Mutating an antibody against Contactin-associated protein 1

The target is the F5/8 type C domain of human Contactin-associated protein 1: CDEELVGPLYARSLGASSYYSLLTAPRFARLHGISGWSPRIGDPNPWLQIDLMKKHRIRAVATQGSFNSWDWVTRYMLLYGDRVDSWTPFYQRGHNSTFFGNVNESAVVRHDLHFHFTARYIRIVPLAWNPRGKIGLRLGLYGC

The starting binder is an antibody Fv: VH: QVQLQESGPGLVKPSETLSLTCTVSGFSISRNLWHWVRQAPGKGLEWLGVILSEGATEYNTPFTSRLTISVDTSKNQFSLKLSSVTAADTAVYYCARLGSRGNTHWGQGTLVTVSS VL: EIVLTQSPDFQSVTPKEKVTITCRASQSVEFHLHWYQQKPDQSPKLLIKHSSTLDSGIPSRFSGSGSGTDFTLTINSLEAEDAATYYCQQDYIFPFTFGQGTKLEIK

Here is the predicted structure of the unmutated complex.
Amino acid sequence: CDEELVGPLYARSLGASSYYSLLTAPRFARLHGISGWSPRIGDPNPWLQIDLMKKHRIRAVATQGSFNSWDWVTRYMLLYGDRVDSWTPFYQRGHNSTFFGNVNESAVVRHDLHFHFTARYIRIVPLAWNPRGKIGLRLGLYGC
Amino acid sequence: QVQLQESGPGLVKPSETLSLTCTVSGFSISRNLWHWVRQAPGKGLEWLGVILSEGATEYNTPFTSRLTISVDTSKNQFSLKLSSVTAADTAVYYCARLGSRGNTHWGQGTLVTVSS
Amino acid sequence: EIVLTQSPDFQSVTPKEKVTITCRASQSVEFHLHWYQQKPDQSPKLLIKHSSTLDSGIPSRFSGSGSGTDFTLTINSLEAEDAATYYCQQDYIFPFTFGQGTKLEIK
């Protein structure tokens, strides 16, 4: 139960609150891809959404910044659910909803979840990012 | 050791299509963003547009109806076509890799003159 | 579109003097501002990336500073080889734009 679930998805399964340009649309938010996802400048509530098409057990999350850029997320939280209008925040042990993200554009930072969850939809919500750059994100989800 | 080289006709007639190719050597085109920039004689630099090696593009606003940028990964090349040219399109055209973190690379530039 | 306005347009300078070129953006570009040098009949050469980071191989007499809307390129002790036109460029918002250029000449 450690299959990377985002890479094989069709582009229509990756959505977002907004995107900065056609070059940074949600479909580019796959681990190890070129570019990445960036929201539009000034998006007050940015999020990237993954529709896994059916329920999956999620055991880990991983992030990169955007390829060859100054754009990476340094802190984020996860939301999950089985419907796009009903979201549950993920908490690690000790009620911590915040994940430490990236410190550069290229490294993969993986978090094994303290508690696995089962869901069809996952949102990643950037909370902080490189102060000298933008939100830039490539995402992996691991499970079965 | 990455090199970019522009090629194409140096003279184009008004109303016709300006067509240039950039050949990339020493690096694979398939994992980057590739730009076109031009400079009219005695004038400043003007960004024309960019292509991601998978085909997504962004164009500068005045050129959206006339400009097409394309990529041919099998030849390690990307290209520019600018339709309906006038004398105002006379410029040195540069292909470039413009990275904010990676090394930048510019072609040597090629002068294209639009004249009867 | 973000307009970049450089100052001055032209400056004649004595070797060894300090030179300051400014670039003002019509709206914030945060740190997404770069500086290029272009000598006659040559391609532009990147000097400073991301407001203040010196590109590889660029002499330490060049420096950059600023964020938001106001940026500065400084040459602390001008050399004769620094006679060129200098451009700022932003990559914060499409379309990417350049300043109009600043031409430096040696007296």
């Amino acid at each position: 139960c450690d299959e990377e679930l985002v890479g094989p998805l069709y582009a229509r399964s990756l959505g977002a609150s907004s995107y900065y340009s056609l070059l940074t649309a949600p479909r580019f938010a796959r681990l190890h891809g070129i570019s990445g996802w960036s929201p539009r400048i000034g998006d007050p509530n940015p999020w990237l959404q993954i529709d896994l098409m059916k329920k999956h057990r999620i055991r880990a999350v991983a992030t990169q910044g955007s390829f060859n850029s100054w754009d990476w997320v340094t802190r984020y939280m996860l939301l999950y659910g089985d419907r796009v209008d009903s979201w549950t925040p993920f908490y690690q042990r000790g009620h911590n909803s915040t994940f430490f993200g990236n410190v550069n554009e290229s490294a993969v930072v993986r978090h094994d979840l303290h508690f696995h969850f089962t869901a069809r939809y996952i949102r990643i919500v950037p909370l902080a990012w490189n102060p000298r750059g933008k939100i830039g994100l490539r995402l992996g989800l691991y499970g079965c | 050791q990455v090199q970019l080289q522009e090629s194409g006709p140096g003279l184009v007639k008004p109303s016709e299509t300006l067509s240039l190719t950039c050949t990339v050597s020493g690096f694979s085109i398939s994992r980057n963003l590739w730009h076109w920039v031009r400079q009219a004689p005695g004038k400043g630099l003007e960004w024309l547009g960019v292509i991601l090696s998978e085909g997504a593009t962004e164009y500068n606003t005045p050129f959206t109806s006339r400009l097409t940028i394309s990529v041919d990964t099998s030849k390690n090349q990307f290209s520019l076509k600018l339709s309906s040219v006038t004398a105002a399109d006379t410029a040195v055209y540069y292909c470039a890799r413009l990275g904010s973190r990676g090394n930048t690379h510019w072609g040597q530039g090629t002068l294209v003159t639009v004249s009867s | 579109e973000i307009v970049l306005t450089q100052s001055p347009d032209f400056q004649s300078v004595t070797p060894k003097e300090k030179v300051t070129i400014t670039c003002r953006a019509s709206q914030s570009v945060e740190f997404h501002l770069h500086w290029y040098q272009q000598k006659p009949d040559q391609s532009p050469k990147l000097l400073i990336k991301h407001s203040s980071t010196l590109d590889s191989g660029i002499p330490s007499r060049f420096s950059g500073s600023g964020s938001g809307t106001d940026f500065t390129l400084t040459i602390n002790s001008l050399e004769a080889e620094d006679a060129a036109t200098y451009y700022c460029q932003q990559d914060y918002i499409f379309p990417f734009t350049f300043g109009q250029g600043t031409k430096l000449e040696i007296k």

The site is mostly loops. It includes a hydrophobic patch around Leu23, Phe28 and Ile34, a stretch from Phe67 to Trp72, and a basic loop from Pro131 to Lys134. Target residues have no prefix, while H: and L: mark the binder's heavy and light chains, each numbered sequentially.

All structures and binding outcomes here are computational estimates, and none has been measured. Each round mutates the incumbent, the best design so far, and only mutations that produce a new incumbent carry forward.

Problem 1. H:Leu52 rests on Phe28 and Ile34, H:Ala56 grazes that patch, and L:Phe94 lies against Tyr20, Ser21 and Leu23. How does H:Leu52Val/H:Ala56Phe/L:Phe94Ile alter recognition of the target?

Solution. Predicted recognition worsens. H:Val52 adds Leu23 and H:Phe56 meets Arg27 and Phe28, but L:Ile94 keeps only a backbone hydrogen bond to Tyr20. Losing the ring's packing may outweigh the gains.

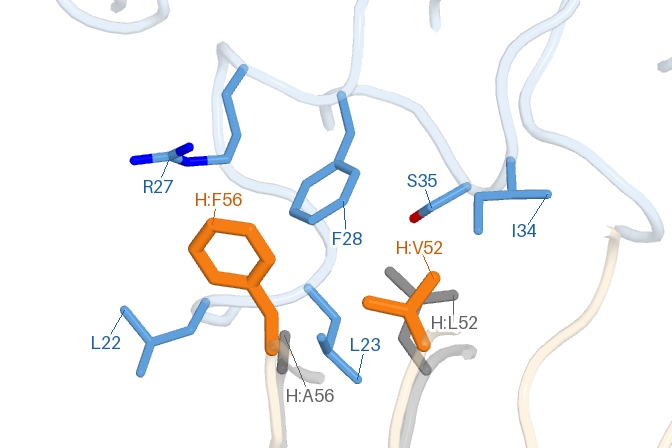
H:Leu52Val/H:Ala56Phe near Leu23 and Phe28, with old side chains gray, new ones orange and target residues blue. Each close-up shows one of several predicted models, with close polar atoms joined by dashes; the text goes by what most predictions agree on, which may be fewer bonds.

Problem 2. The backbones of H:Ser100 and L:Ile93 bond to Trp70 and Tyr20 respectively. L:Phe31 touches Pro131 and Arg132, and L:His32 touches Gly133. Does H:Ser100Pro/L:Phe31Ser/L:His32Phe/L:Ile93Leu help or harm binding?

Solution. It harms predicted binding. The other new side chains add packing, but L:Ser31 scarcely reaches Arg132, so uncovering that part of the basic loop is a plausible cost.

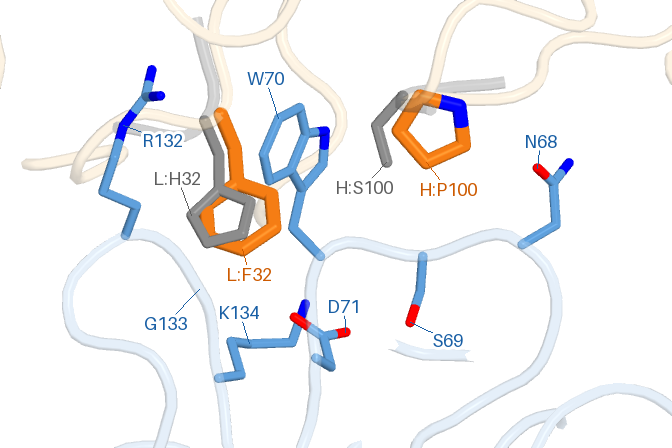
L:His32Phe/H:Ser100Pro near Trp70, Gly133 and Lys134.

Problem 3. H:Leu33 only brushes Leu23, and L:His32 sits against Gly133. How does H:Leu33Phe/L:His32Tyr look for binding?

Solution. Very promising: predicted binding improves greatly, and this becomes the incumbent. H:Phe33 packs against Leu23 and Ser35. L:Tyr32 covers Gly133 and Lys134 and hydrogen-bonds to Asp71 and the Lys134 backbone. Fuller packing and a bridge between two target loops could both contribute.

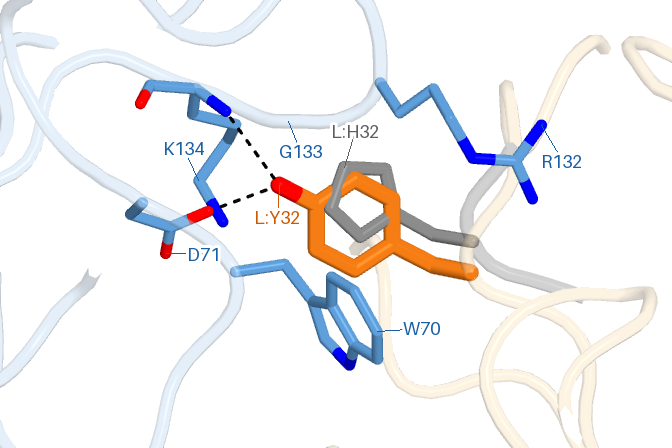
L:His32Tyr near Asp71, Gly133 and Lys134.

Problem 4. L:Tyr32 forms that bridge, L:Phe31 touches Arg132, and H:Ser100 and L:Ile93 retain their backbone bonds. Can we order H:Ser100Tyr/L:Phe31Gln/L:Tyr32Trp/L:Ile93Val without fear of losing binding?

Solution. No, predicted binding drops sharply. The binder cannot be placed reliably, so contacts offer no explanation, although tryptophan is bulkier than tyrosine and lacks its hydroxyl.

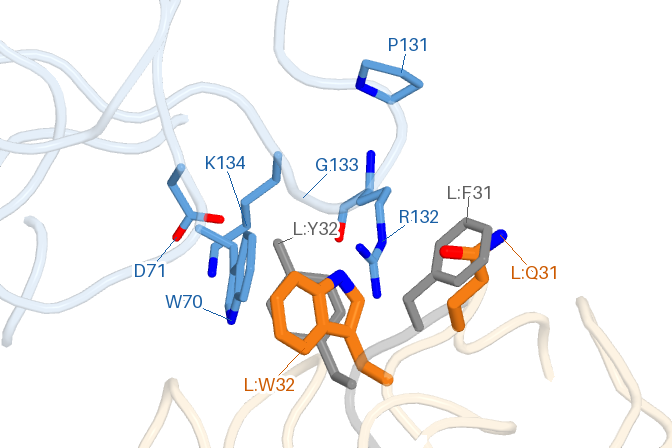
L:Tyr32Trp/L:Phe31Gln with Asp71, Arg132 and Lys134.

Problem 5. H:Ala56 skims the hydrophobic patch, H:Ser100 bonds to Trp70, and L:Ile93 contacts Tyr20 and Ile41. Is H:Ala56Val/H:Ser100Gln/L:Ile93Leu bad news for binding?

Solution. No, the prediction is neutral. H:Val56 reaches Leu22 and Leu23, H:Gln100 adds Ser69 and a bond to the Trp70 backbone, and L:Leu93 leans on Tyr20. H:Glu54 leaves Phe28, perhaps offsetting these gains.

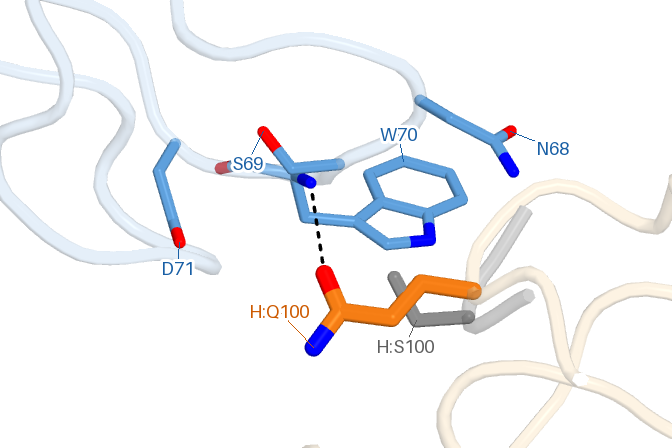
H:Ser100Gln near Ser69 and Trp70.

Problem 6. H:Arg31 grazes Ile34 and Phe67, while H:Arg101 lies along Asn68 to Trp70 and forms a salt bridge with Glu105. What is the net effect of H:Arg31Asn/H:Arg101Tyr?

Solution. No net effect is predicted. H:Asn31 meets Ile34, and H:Tyr101 keeps the arginine's packing and adds Trp72. Extra packing may compensate for the lost salt bridge.

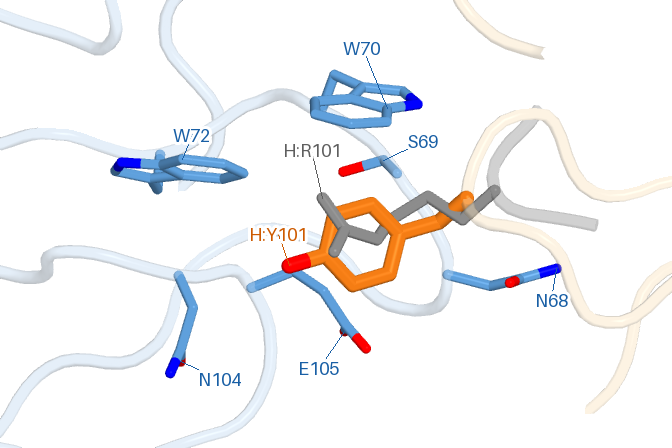
H:Arg101Tyr near Trp70, Trp72 and Glu105.

Problem 7. H:Ser100 bonds to Trp70 through its backbone, and L:Phe31 rests on Arg132. How does H:Ser100Gln/L:Phe31His alter recognition?

Solution. Predicted recognition is essentially unchanged. The glutamine repeats its round 5 contacts. L:His31 gains a hydrogen bond to Arg132 as L:Ser52 loses one, possibly an even trade.

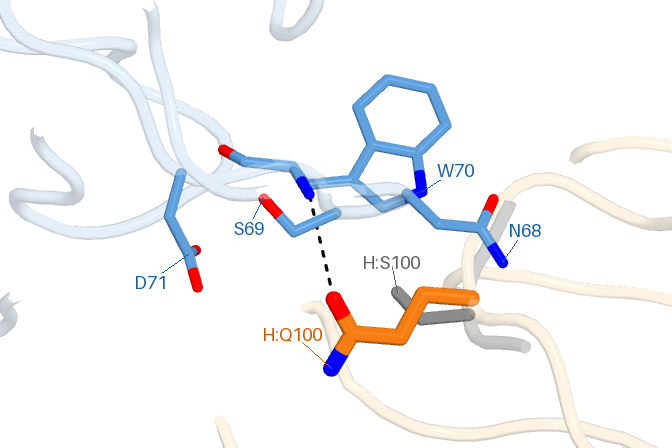
H:Ser100Gln beside Asn68 to Asp71.

Problem 8. H:Leu52 touches Phe28 and Ile34, and L:Phe31 touches Arg132. H:Arg31 hardly reaches Ile34, and L:Ser51 only brushes Arg132. Does H:Arg31Val/H:Leu52Tyr/L:Phe31Tyr/L:Ser51Glu help or harm?

Solution. It harms modelled binding. H:Val31 meets Ile34, H:Tyr52 adds Leu23 and Ser35, L:Tyr31 stays on Arg132, and L:Glu51 pairs with that arginine's charge. L:Ser52 loses its bond and H:Glu54 leaves Phe28, but the contacts do not clearly explain the decline.

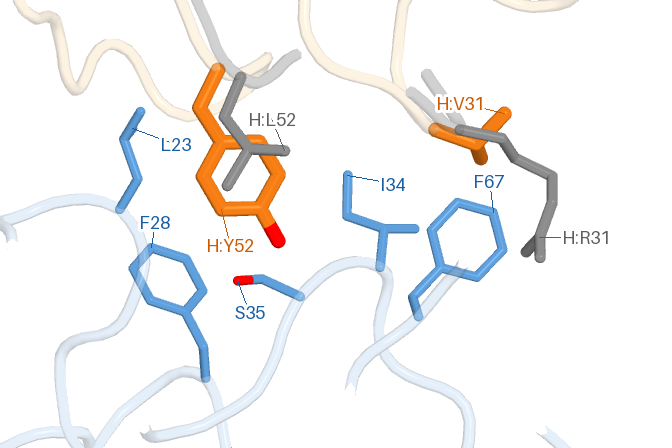
H:Leu52Tyr/H:Arg31Val near Phe28, Ile34 and Ser35.

Problem 9. H:Glu54 touches Phe28 and forms a salt bridge with Arg27, while L:Phe31 and L:Ser52 hold Arg132. How does H:Glu54Tyr/L:Phe31Asp/L:Ser52Asp look?

Solution. Very poor: predicted binding deteriorates greatly, and no trustworthy arrangement emerges. Removing a salt bridge and stripping water from two new carboxylates could be costly, but this is conjecture.

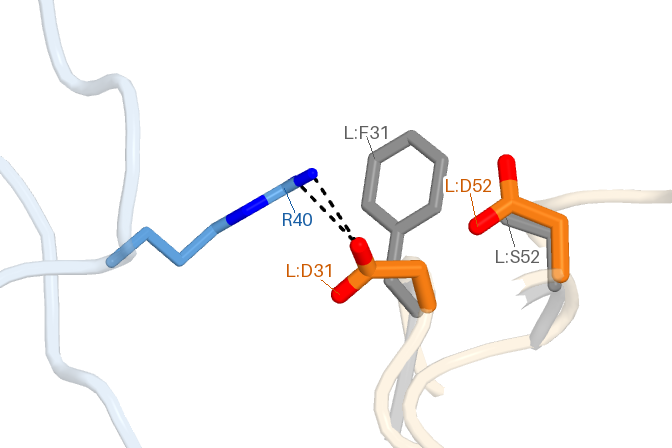
L:Phe31Asp/L:Ser52Asp with Arg40, the old binder laid onto the new pose.

Problem 10. H:Phe33 touches Leu23 and Ser35, H:Glu58 touches Leu23, and L:Thr53 grazes Trp70. Can we order H:Phe33Tyr/H:Glu58Tyr/L:Thr53Ile without losing binding?

Solution. Yes, binding is expected to hold steady. H:Tyr33 trades Leu23 for Ile34, Phe67 and hydrogen bonds to Ser35. H:Tyr58 stays on Leu23, and L:Ile53 meets Trp70. Either ring seems acceptable at H:33.

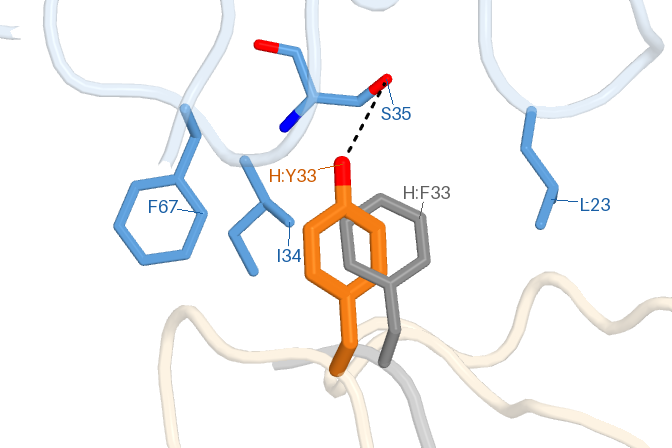
H:Phe33Tyr near Ile34, Ser35 and Phe67.

Problem 11. H:Ser30 brushes Ile34, and H:Ser100 has its backbone bond to Trp70. Is H:Ser30Trp/H:Ser100Leu bad news?

Solution. Yes, predicted binding suffers. H:Trp30 finds no stable partner, and H:Leu100 loses the Trp70 bond and merely skims Asn68. The added bulk apparently fails to replace that polar anchor.

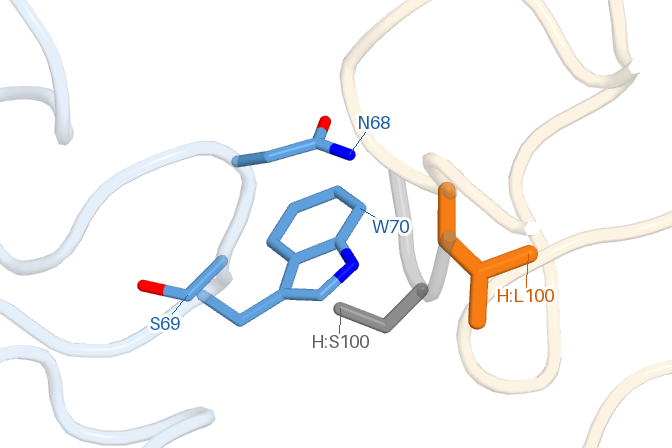
H:Ser100Leu near Asn68 and Trp70.

Problem 12. H:Gly99 grazes Asn68, and H:Arg101 spans Asn68 to Trp70 while pairing with Glu105. What is the net effect of H:Gly99Arg/H:Arg101Phe?

Solution. Essentially none is predicted. H:Arg99 bonds to the Phe67 and Asn68 backbones, and H:Phe101 preserves the packing. The new bonds may balance losing the salt bridge and the H:Ser100 bond to Trp70.

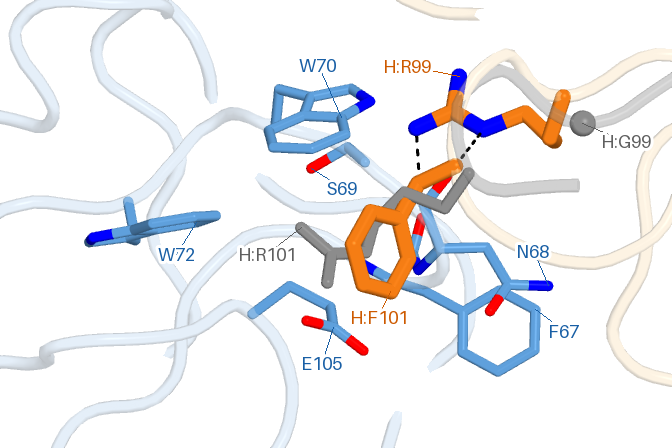
H:Arg101Phe/H:Gly99Arg near Phe67, Asn68 and Glu105.

Problem 13. H:Ala56 skims the hydrophobic patch, H:Ser100 bonds to Trp70, L:Glu30 brushes Gly133, and L:Phe31 rests on Arg132. How does H:Ala56Val/H:Ser100Gln/L:Glu30Asn/L:Phe31His alter recognition?

Solution. Predicted recognition improves, giving a new incumbent. H:Val56 covers Leu22 and Leu23, H:Gln100 grips Ser69 and the Trp70 backbone, and L:His31 hydrogen-bonds to Arg132. L:Asn30 only skirts the basic loop. Unlike in rounds 5 and 7, nothing is lost elsewhere, which may explain why this combination gains.

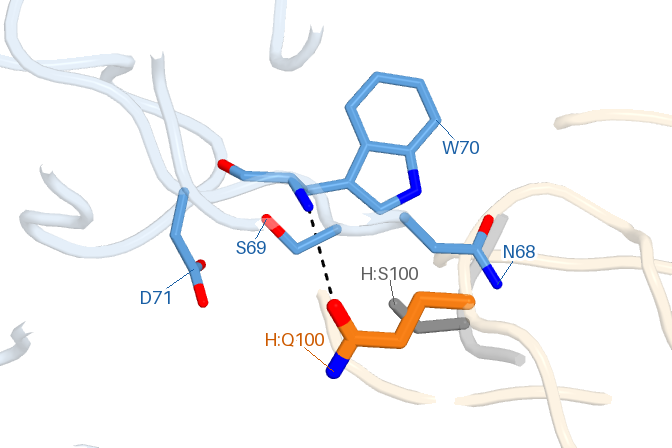
H:Ser100Gln with Asn68, Ser69 and Trp70.

Problem 14. H:Gln100 holds Ser69 and Trp70, H:Arg101 pairs with Glu105, and L:His31 bonds to Arg132. Does H:Gln100Thr/H:Arg101Trp/L:His31Asp help or harm?

Solution. It harms computed binding. H:Trp101 adds Trp72 and L:Asp31 forms a salt bridge with Arg132, but H:Thr100 touches Trp70 without bonding to it. Losing those hydrogen bonds along with the Glu105 salt bridge probably outweighs the additions.

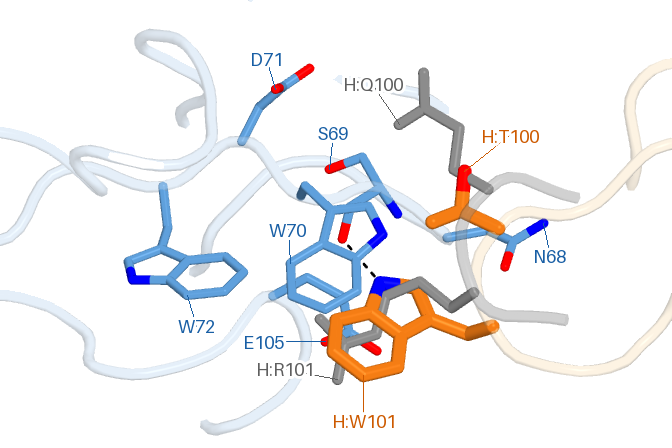
H:Arg101Trp/H:Gln100Thr near Trp70, Trp72 and Glu105.

Problem 15. H:Val56 covers Leu22 and Leu23, L:Asn30 skirts the basic loop, L:His31 bonds to Arg132, and L:Tyr92 lies against Ile41 and Lys134. How does H:Val56Ile/L:Asn30Gly/L:His31Tyr/L:Tyr92Glu look?

Solution. Very poor: modelled binding falls steeply. H:Ile56 shifts toward Phe28, L:Gly30 makes no lasting contact, and L:Tyr31 lacks the Arg132 bond. L:Glu92 loses the ring's packing and L:Phe94 releases Tyr20, suggesting that the light chain's hold loosens broadly.

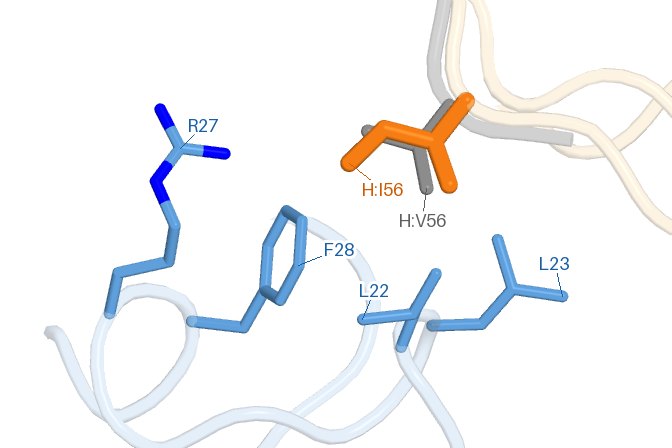
H:Val56Ile near Leu22, Leu23 and Phe28.

Problem 16. L:Ile93 now just grazes Tyr20, while L:Phe94 contacts Tyr20, Ser21 and Leu23. Can we order L:Ile93Leu/L:Phe94Tyr without losing binding?

Solution. Yes, binding is expected to improve slightly, and this becomes the incumbent. L:Leu93 packs against Tyr20 and Ile41, while L:Tyr94 keeps the ring contacts. Better packing may narrowly outweigh the loss of backbone bonds to Tyr20.

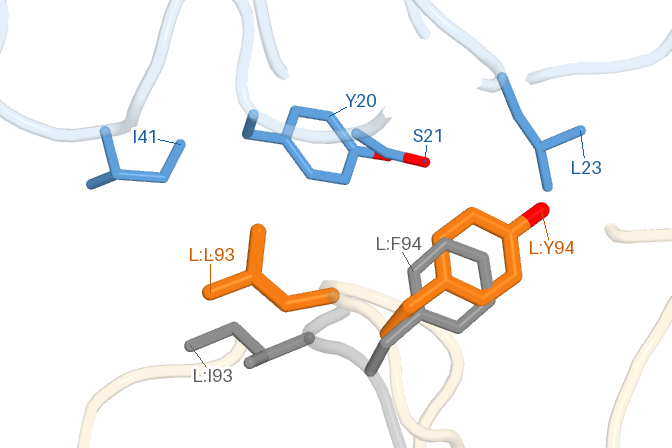
L:Phe94Tyr/L:Ile93Leu near Tyr20, Leu23 and Ile41.

Problem 17. H:Asn32 brushes Ile34 and Phe67, H:Leu52 touches Leu23, Phe28 and Ile34, and L:Thr53 has no consistent partner. Is H:Asn32His/H:Leu52Ile/L:Thr53Ile bad news?

Solution. No, predicted binding rises slightly, making this the incumbent. H:His32 rests on Phe67 and hydrogen-bonds to Asn68, L:Ile53 meets Trp70, and H:Ile52 gives up Ile34. Better coverage of Phe67 and Trp70 is a likely reason.

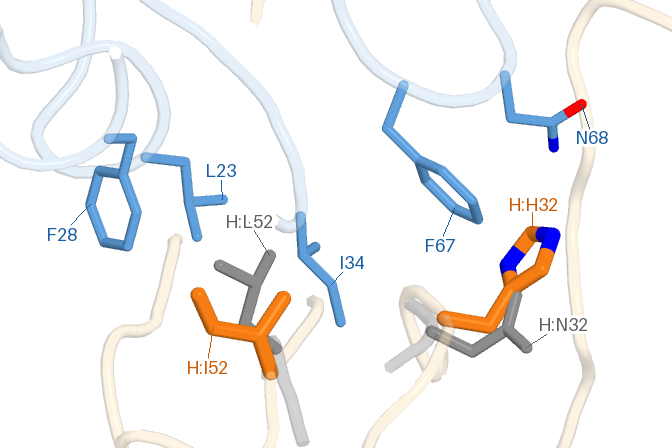
H:Leu52Ile/H:Asn32His near Phe28, Phe67 and Asn68.

Problem 18. H:Arg31 grazes Ile34 and Phe67, H:Gly99 skims Asn68, H:Gln100 holds Ser69 and Trp70, and L:His31 bonds to Arg132. What is the net effect of H:Arg31Leu/H:Gly99Pro/H:Gln100Arg/L:His31Trp?

Solution. A net loss is predicted. H:Leu31 and H:Pro99 add packing, but H:Arg100 brings positive charge close to Lys134, L:Trp31 lacks the Arg132 bond, and H:His32 releases Phe67 and Asn68. Repulsion and lost contacts may both contribute.

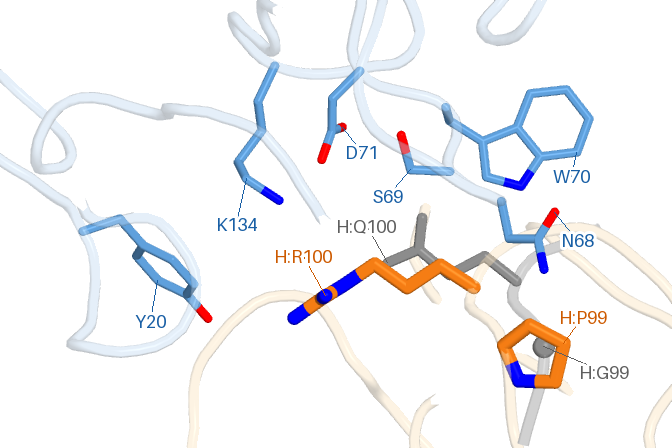
H:Gln100Arg/H:Gly99Pro near Asn68, Trp70 and Lys134.

The best design is the round 17 incumbent, which combines the mutations of rounds 3, 13, 16 and 17 and is predicted to bind far better than the start: VH: QVQLQESGPGLVKPSETLSLTCTVSGFSISRHFWHWVRQAPGKGLEWLGVIISEGVTEYNTPFTSRLTISVDTSKNQFSLKLSSVTAADTAVYYCARLGQRGNTHWGQGTLVTVSS VL: EIVLTQSPDFQSVTPKEKVTITCRASQSVNHYLHWYQQKPDQSPKLLIKHSSILDSGIPSRFSGSGSGTDFTLTINSLEAEDAATYYCQQDYLYPFTFGQGTKLEIK

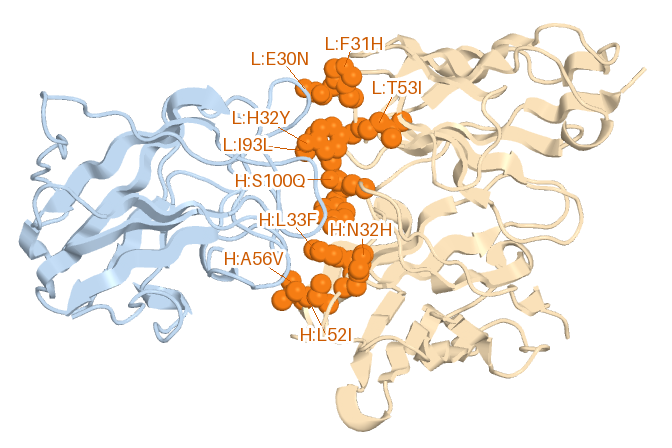
The final complex, with the target pale blue, the binder pale orange and side chains that differ from the start as orange spheres.

On the hydrophobic patch, the predictions favor an aromatic ring at H:33 and branched aliphatic side chains at H:52 and H:56. Around Tyr20 and Ile41, they favor rings at L:92 and L:94 with leucine between them. Along Phe67 to Trp70, they favor histidine at H:32, glutamine at H:100 and isoleucine at L:53, while H:101 appears to tolerate arginine, tyrosine or phenylalanine. At the basic loop, they favor rings that also hydrogen-bond: L:His31 on Arg132, and L:Tyr32 linking Asp71 to Lys134.

The predictions argue against removing those light-chain rings, adding acids around Arg132 merely to match its charge, and giving up the Trp70 bonds or adding positive charge at H:100. Every round changes several residues, so each of these preferences is an inference from combinations.